Biochemist: What is the target, and what is its site like?

Structural biologist: It is a cell wall anchor protein from Bacteroidota, possibly just one domain. The site is mostly helical, with both hydrophobic and charged side chains.

Biochemist: The target sequence is: MIKELFEPHISSLIAGLITGFIGWFFGRKKASAEVETNQIENAEKLLDYYRKMVDDLGLRLENSIIRFNAAENTIRELEEKIDRMTDELKKYKQLNGKLE

The starting minibinder, where the substitutions are made, is: NSEEEAREAVRELRRRLRIYRAIDELVIALYAIVAAFLDEMEEDRDPDSEEVRERLKRVIALLASVIDELEDRIDEIEERLEEVERDAD

The predicted pose of the binder on its target:
């Protein structure tokens, strides 16, 4: 279920959308009024840092999805092992309680 | 012995759970960023941004679904671990 919800290239999808937001934002600012060059340059610098952060987070997520898919089988095996040992402990406690 | 094997399985499962929590934090961070961008664009309701706004909404829905299912799985694993730890006492 979770595997089907992860988009294969979610980093690229988010980066494209953020680029679209940046284009809209600066297009809107230029159209609305004369804006000082310093204000535009500061905003571009800030949005570039933000885009780099989103790119890094997206790449980390894609790598973690790969690790998640590999780990899910291991988790299922561990859950089965724990279930078997829980059953053994319950049987042992029942026997000890009866022998008292 | 069975108690030692159970403790090793619990430790390994807790180690794997850290991976799921790290993914949860990453998806939540991305969700917050995309939601903030959508909120800014929705305030203005510029017709030229409609396609981008609709794509942002779909990504937000996807990320929210991932968060919900991942947190449900984390909660399921944590409940099982607490049950095992109580039985070991």

Structural biologist: Every structure and binding outcome we discuss is computed, not measured. Each trial is compared with the parent, the best design so far.

Biochemist: Assess whether phenylalanine 37 to isoleucine, with arginine 73 to tyrosine, damages binding.

Structural biologist: It does; predicted binding suffers. The binder's first helix loses an aromatic ring and its second a positive charge. Neither design is placed reliably on the target, so contacts cannot explain this. The start remains the parent.

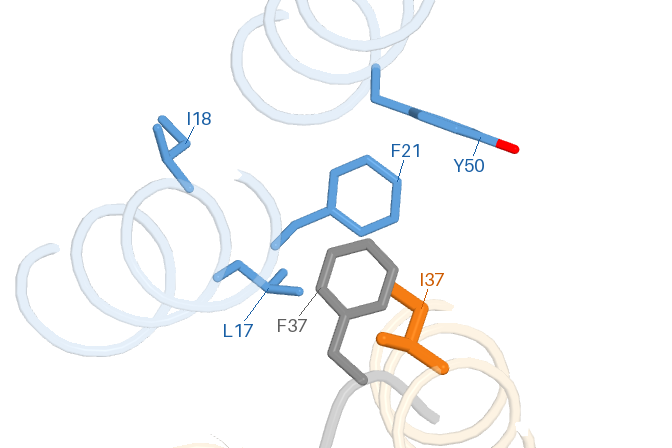
Phenylalanine 37 to isoleucine, old side chain gray and new orange, with target Leu17, Ile18, Phe21 and Tyr50 in blue. Here and below, any dashes link polar atoms that lie close in one sampled model; the text follows the consensus of the predictions, so the two can differ.

Biochemist: Does glutamate 12 to leucine, with phenylalanine 37 to tyrosine, improve binding, or is it a liability?

Structural biologist: It's a predicted liability. These first-helix substitutions remove a charge and add a hydroxyl, but there is still no trustworthy binding geometry to interpret.

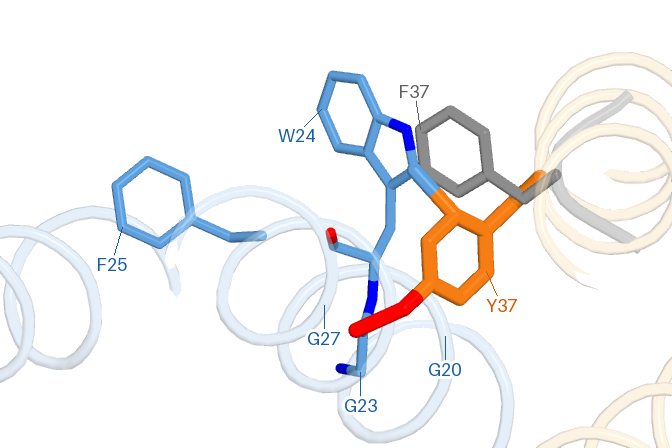
Phenylalanine 37 to tyrosine, the old binder overlaid on the new pose, with target Gly20, Trp24 and Phe25.

Biochemist: Characterise the effect of valine 10 to isoleucine, alanine 29 to aspartate, leucine 30 to isoleucine and valine 34 to leucine.

Structural biologist: Favourable: predicted binding improves, and a credible pose emerges. Along the binder's first helix, Ile30 rests against target Ile14 and Leu61, Leu34 meets target Ile18, and Ile10 grazes target Ile82. Binder Asp29 has no consistent partner. Better hydrophobic fit may be responsible, though no substitution is isolated. All four carry forward.

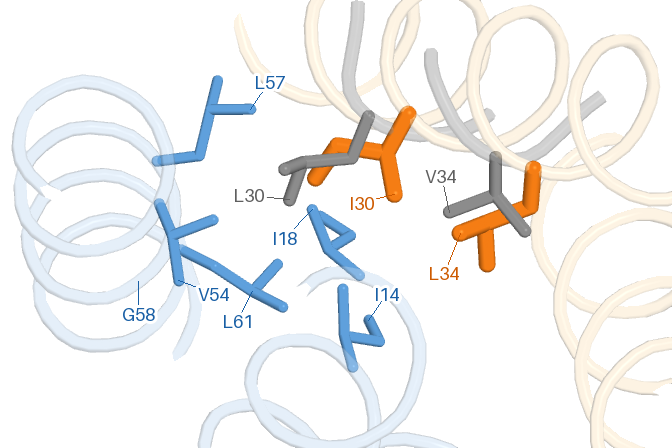
Leucine 30 to isoleucine and valine 34 to leucine, with target Ile14, Ile18, Leu57 and Leu61.

Biochemist: After arginine 16 to tyrosine, isoleucine 19 to valine, leucine 62 to phenylalanine and arginine 73 to asparagine, does the binder attach better?

Structural biologist: No, it is predicted to attach less well. Binder Tyr16 and Phe62 broaden their contacts, but the shorter Val19 loses target Ala71. Binder Arg73's salt bridges to target Glu72 and Glu79 also vanish, and these losses may outweigh the added packing.

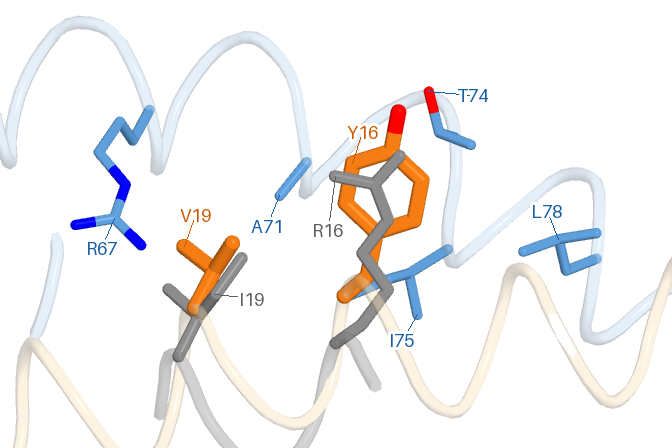
Arginine 16 to tyrosine and isoleucine 19 to valine, with target Arg67, Ala71, Thr74 and Ile75.

Biochemist: Give a verdict on glutamate 5 to alanine with glutamate 40 to lysine: tighter, looser or the same?

Structural biologist: Looser, by prediction. The parent's Glu5 lies against target Met85, and its Glu40 against target Phe21. Trimming one and reversing the other's charge leaves the pose uncertain, so the cause is unclear.

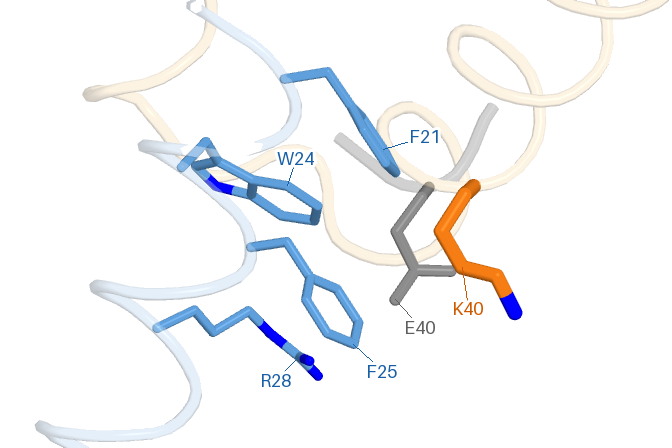
Glutamate 40 to lysine, with target Phe21, Trp24, Phe25 and Arg28.

Biochemist: Assess whether leucine 13 to histidine, isoleucine 19 to aspartate, glutamate 40 to glycine and arginine 55 to lysine damage binding.

Structural biologist: They do; predicted binding suffers greatly, and no dependable pose remains. The parent's Leu13 covers target Ile75 and Leu78, while its Ile19 meets target Arg67 and Ala71. Polar replacements probably suit that packing poorly, and glycine removes the side chain touching target Phe21.

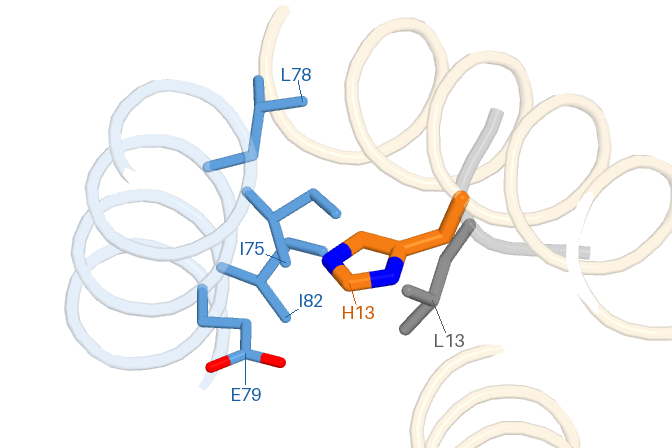
Leucine 13 to histidine, with target Ile75, Leu78, Glu79 and Ile82.

Biochemist: Does serine 49 to alanine, with leucine 70 to valine, improve binding, or is it a liability?

Structural biologist: It's a large predicted liability. On the parent's second helix, Ser49 touches target Trp24 and Leu70 touches target Ile2. Valine is shorter and less suited to helices than leucine, which might matter, but the variant's placement is too uncertain to tell.

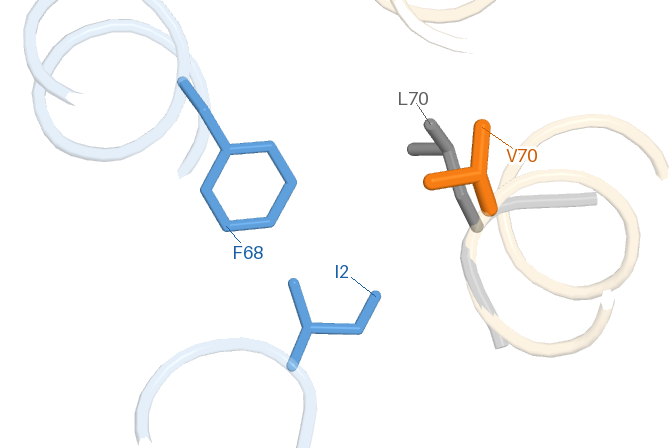
Leucine 70 to valine, overlaid on the parent's pose, with target Ile2 and Phe68.

Biochemist: Characterise the effect of valine 52 to leucine with leucine 62 to lysine.

Structural biologist: Strongly favourable: predicted binding improves greatly. The old second-helix residues only brush target Leu17 and Ile10. Now Leu52 settles against target Gly20, where the lack of a side chain plausibly leaves room, and Lys62 lies against target Glu7, a complementary charge, although no salt bridge appears. Binder Ile23 and Val27 also gain target Phe6. Both substitutions enter the parent.

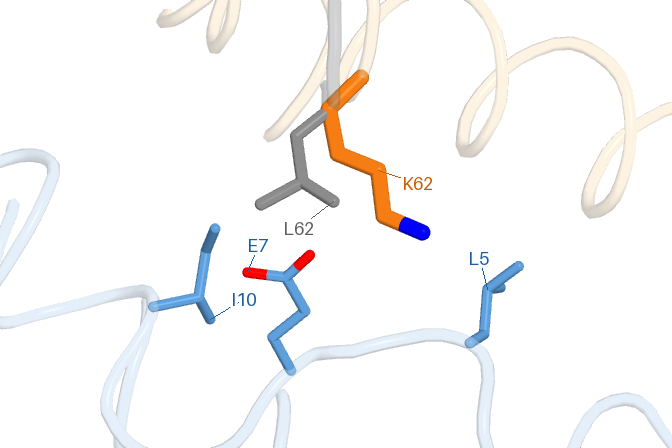
Leucine 62 to lysine, with target Leu5, Glu7 and Ile10.

Biochemist: After valine 59 to tryptophan and aspartate 87 to phenylalanine, does the binder attach better?

Structural biologist: No, far less well in the prediction. Binder Trp59 keeps target Leu17 and adds Glu7, Ile10 and Leu13, while Phe87 meets target Thr86 and Lys90. But the first helix loses contacts with target Ile65, Ala71 and Ile82, suggesting that bulk on the second disturbs the overall fit.

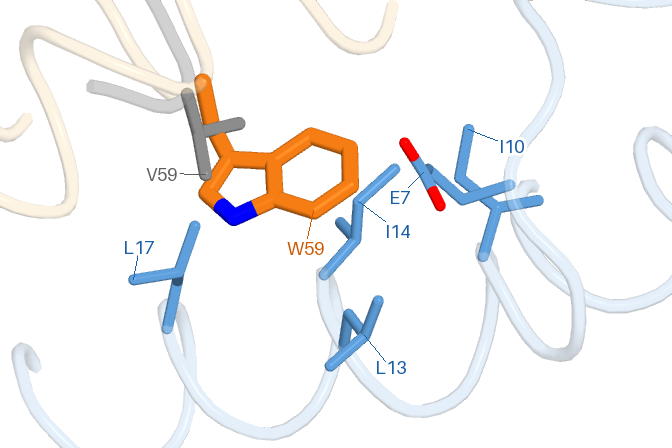
Valine 59 to tryptophan, with target Glu7, Ile10, Leu13 and Leu17.

Biochemist: Give a verdict on leucine 13 to lysine, aspartate 46 to tyrosine, leucine 56 to lysine and aspartate 87 to glutamate.

Structural biologist: Far looser, as modelled, with no reliable pose. Lysines replace leucines that cover target Ile75, Leu78, Ile82 and Leu17, probably a poor setting for charge. The binder's loop also gives up Asp46, which hydrogen-bonds to target Trp24.

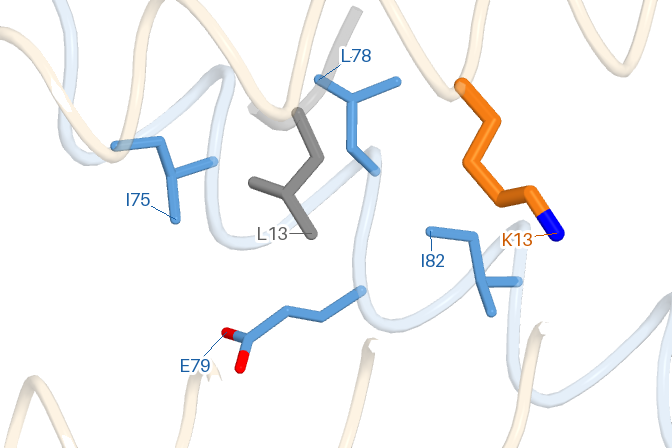
Leucine 13 to lysine, overlaid on the parent's pose, with target Ile75, Leu78 and Ile82.

Biochemist: Assess whether isoleucine 19 to valine, with glutamate 40 to aspartate, damages binding.

Structural biologist: It does; predicted binding falls sharply. Each side chain loses just one carbon. Binder Val19 trades target Arg67 and Ala71 for Phe68, and Asp40 scarcely reaches target Phe21 and Trp24, where glutamate packs. Binder Leu13 also loses target Ile75 and Leu78. Reach seems to matter at one or both positions.

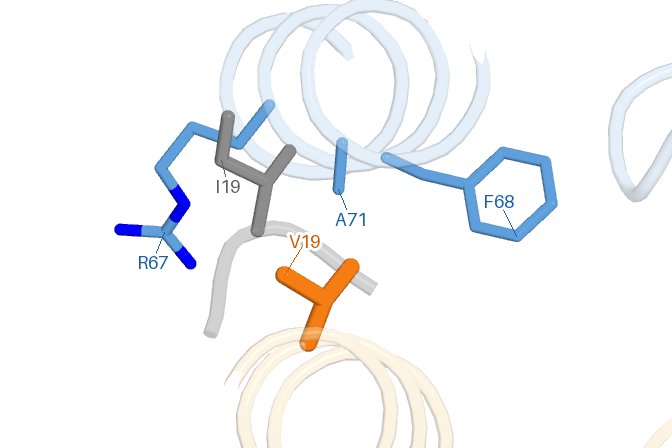
Isoleucine 19 to valine, with target Arg67, Phe68 and Ala71.

Biochemist: Does glutamate 3 to leucine, with valine 66 to leucine, improve binding, or is it a liability?

Structural biologist: It's a major predicted liability. Binder position 3 loses its faint touch on target Leu89. Binder Leu66 keeps valine's partners, target Leu5 and Phe6, but Val27 loses target Phe6 and Leu63 loses target Ile14. The larger side chain may displace nearby packing.

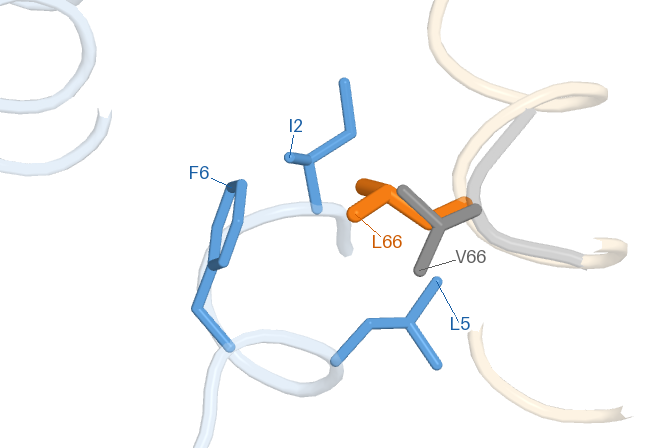
Valine 66 to leucine, with target Ile2, Leu5 and Phe6.

Biochemist: Characterise the effect of glutamate 40 to glycine with leucine 63 to tryptophan.

Structural biologist: Very unfavourable: predicted binding drops steeply and the pose becomes uncertain. Glycine cannot reproduce glutamate's packing against target Phe21 and Trp24, and may loosen the helix. Tryptophan may be too large for leucine's place beside target Ile14.

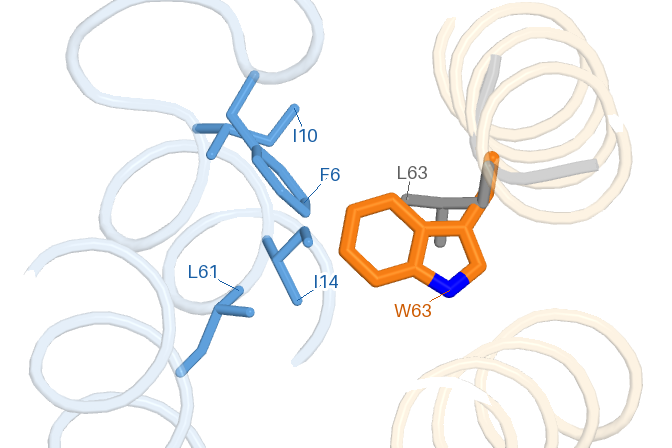
Leucine 63 to tryptophan, overlaid on the parent's pose, with target Phe6, Ile10, Ile14 and Leu61.

Biochemist: After serine 49 to alanine and isoleucine 77 to valine, does the binder attach better?

Structural biologist: No, it is expected to attach far less well. Binder Ala49 still touches target Trp24, but the shorter Val77 loses target Glu79, and first-helix contacts shift. Both trials containing Ala49 fare badly, though neither isolates it.

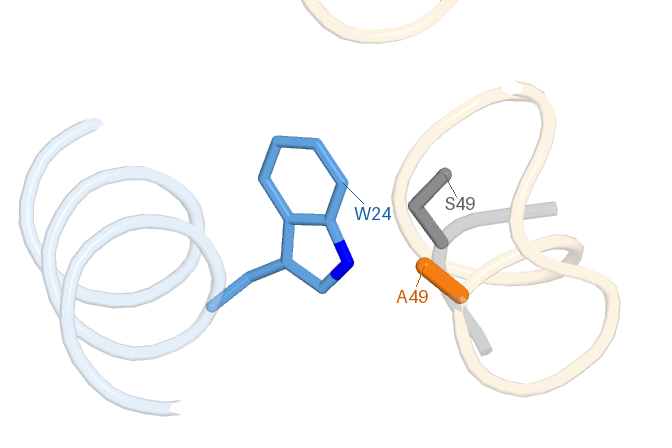
Serine 49 to alanine, with target Trp24.

Biochemist: Give a verdict on alanine 6 to leucine with aspartate 44 to isoleucine.

Structural biologist: Tighter, by prediction. Early in the first helix, Leu6 extends alanine's contact with target Met85 to Ile82 and Leu89. At its other end, Ile44 still lies against target Trp24 and Arg28, while giving up aspartate's salt bridge to that arginine. Added hydrophobic burial plausibly outweighs the loss. Both substitutions carry forward.

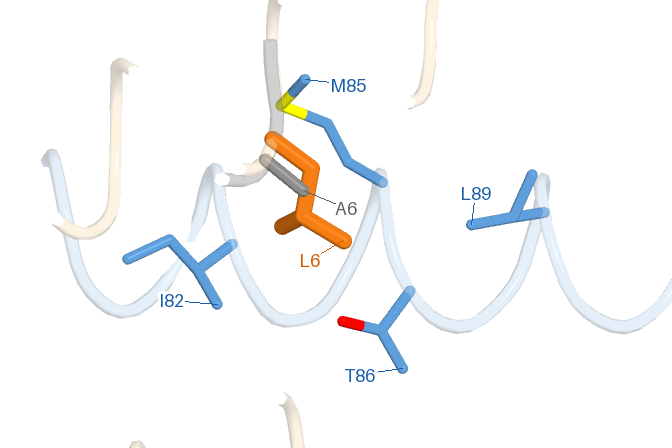
Alanine 6 to leucine, with target Ile82, Met85, Thr86 and Leu89.

Biochemist: Assess whether leucine 26 to glutamate, with valine 84 to alanine, damages binding.

Structural biologist: It does; predicted binding suffers. Binder Glu26 gains a salt bridge to target Arg60 but loses leucine's contact with target Leu61, and Ala84 only skims target Ile82, where valine packs. Charge pairing apparently fails to repay the lost packing.

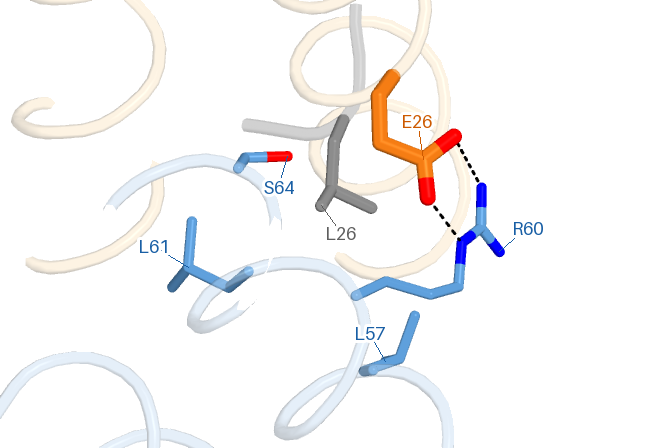
Leucine 26 to glutamate, with target Leu57, Arg60, Leu61 and Ser64.

Biochemist: Does glutamate 12 to glutamine, with valine 59 to leucine, improve binding, or is it a liability?

Structural biologist: It's a predicted liability. Binder Gln12 retains target Leu78. Binder Leu59 keeps target Leu17 but shifts from target Leu13 to Ile14, which binder Leu63 then loses. As with tryptophan, extra size here may upset other contacts.

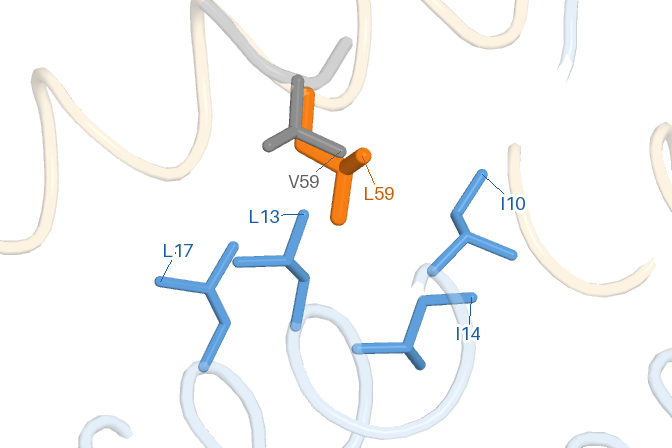
Valine 59 to leucine, with target Ile10, Leu13, Ile14 and Leu17.

Biochemist: Characterise the effect of tyrosine 20 to leucine with leucine 26 to glutamate.

Structural biologist: Unfavourable: modelled binding suffers. Binder Leu20 keeps tyrosine's partners, target Phe68 and Ile75, while Glu26 again pairs with target Arg60 and loses Leu61. The repetition suggests that position 26 prefers a hydrophobic side chain, although glutamate is never tried alone.

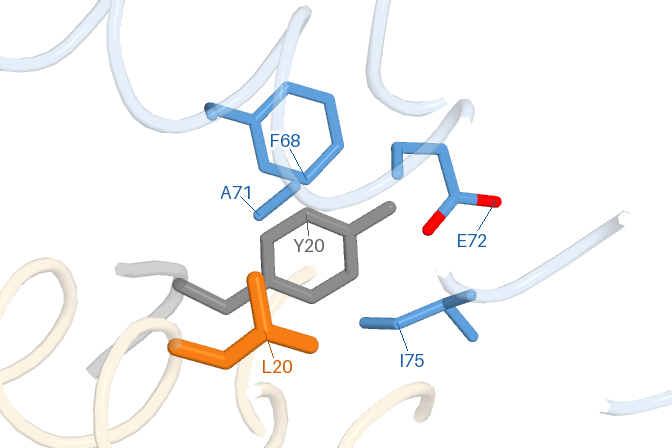
Tyrosine 20 to leucine, with target Phe68, Ala71, Glu72 and Ile75.

Biochemist: Which design comes out best overall?

Structural biologist: The one carrying Leu6, Ile10, Asp29, Ile30, Leu34, Ile44, Leu52 and Lys62. It is predicted to bind far better than the start, with a confidently modelled interface.

Its sequence is: NSEEELREAIRELRRRLRIYRAIDELVIDIYAILAAFLDEMEEIRDPDSEELRERLKRVIAKLASVIDELEDRIDEIEERLEEVERDAD

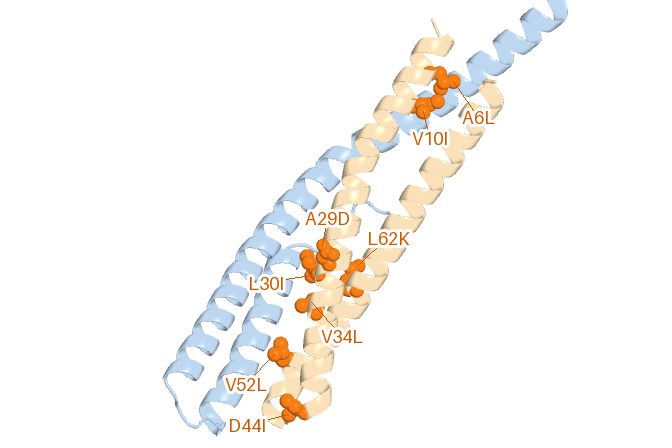
The final complex, target pale blue and binder pale orange, with side chains that differ from the start as orange spheres.

Biochemist: So what does this target want from a binder?

Structural biologist: The predictions favour a long hydrophobic face across two helices. On the binder's first, Leu6, Ile10 and Leu13 cover the target's stretch from Ile75 to Leu89. Binder Ile19, Tyr20, Ile23, Leu26 and Ile30 supply aliphatic or aromatic packing around target Leu61, Phe68 and Ala71. Binder Phe37, Glu40, Met41 and Ile44 have the reach for target Phe21 or Trp24, whose indole also hydrogen-bonds to the binder's Asp46.

On the second helix, they favour leucines at 52, 56 and 63 and compact valines at 59 and 66, against the target's stretch from Leu5 to Gly20. Charges fit beside opposite charges: binder Glu3, Lys62, Arg73 and Arg80 meet target Lys93, Glu7, Glu79 and Asp83, respectively.

They disfavour polar or charged replacements at binder positions 13, 26 and 56, shortening at 19 and 40, and extra bulk at 59, 63 and 66. Because the substitutions come in groups, each of these preferences remains an inference.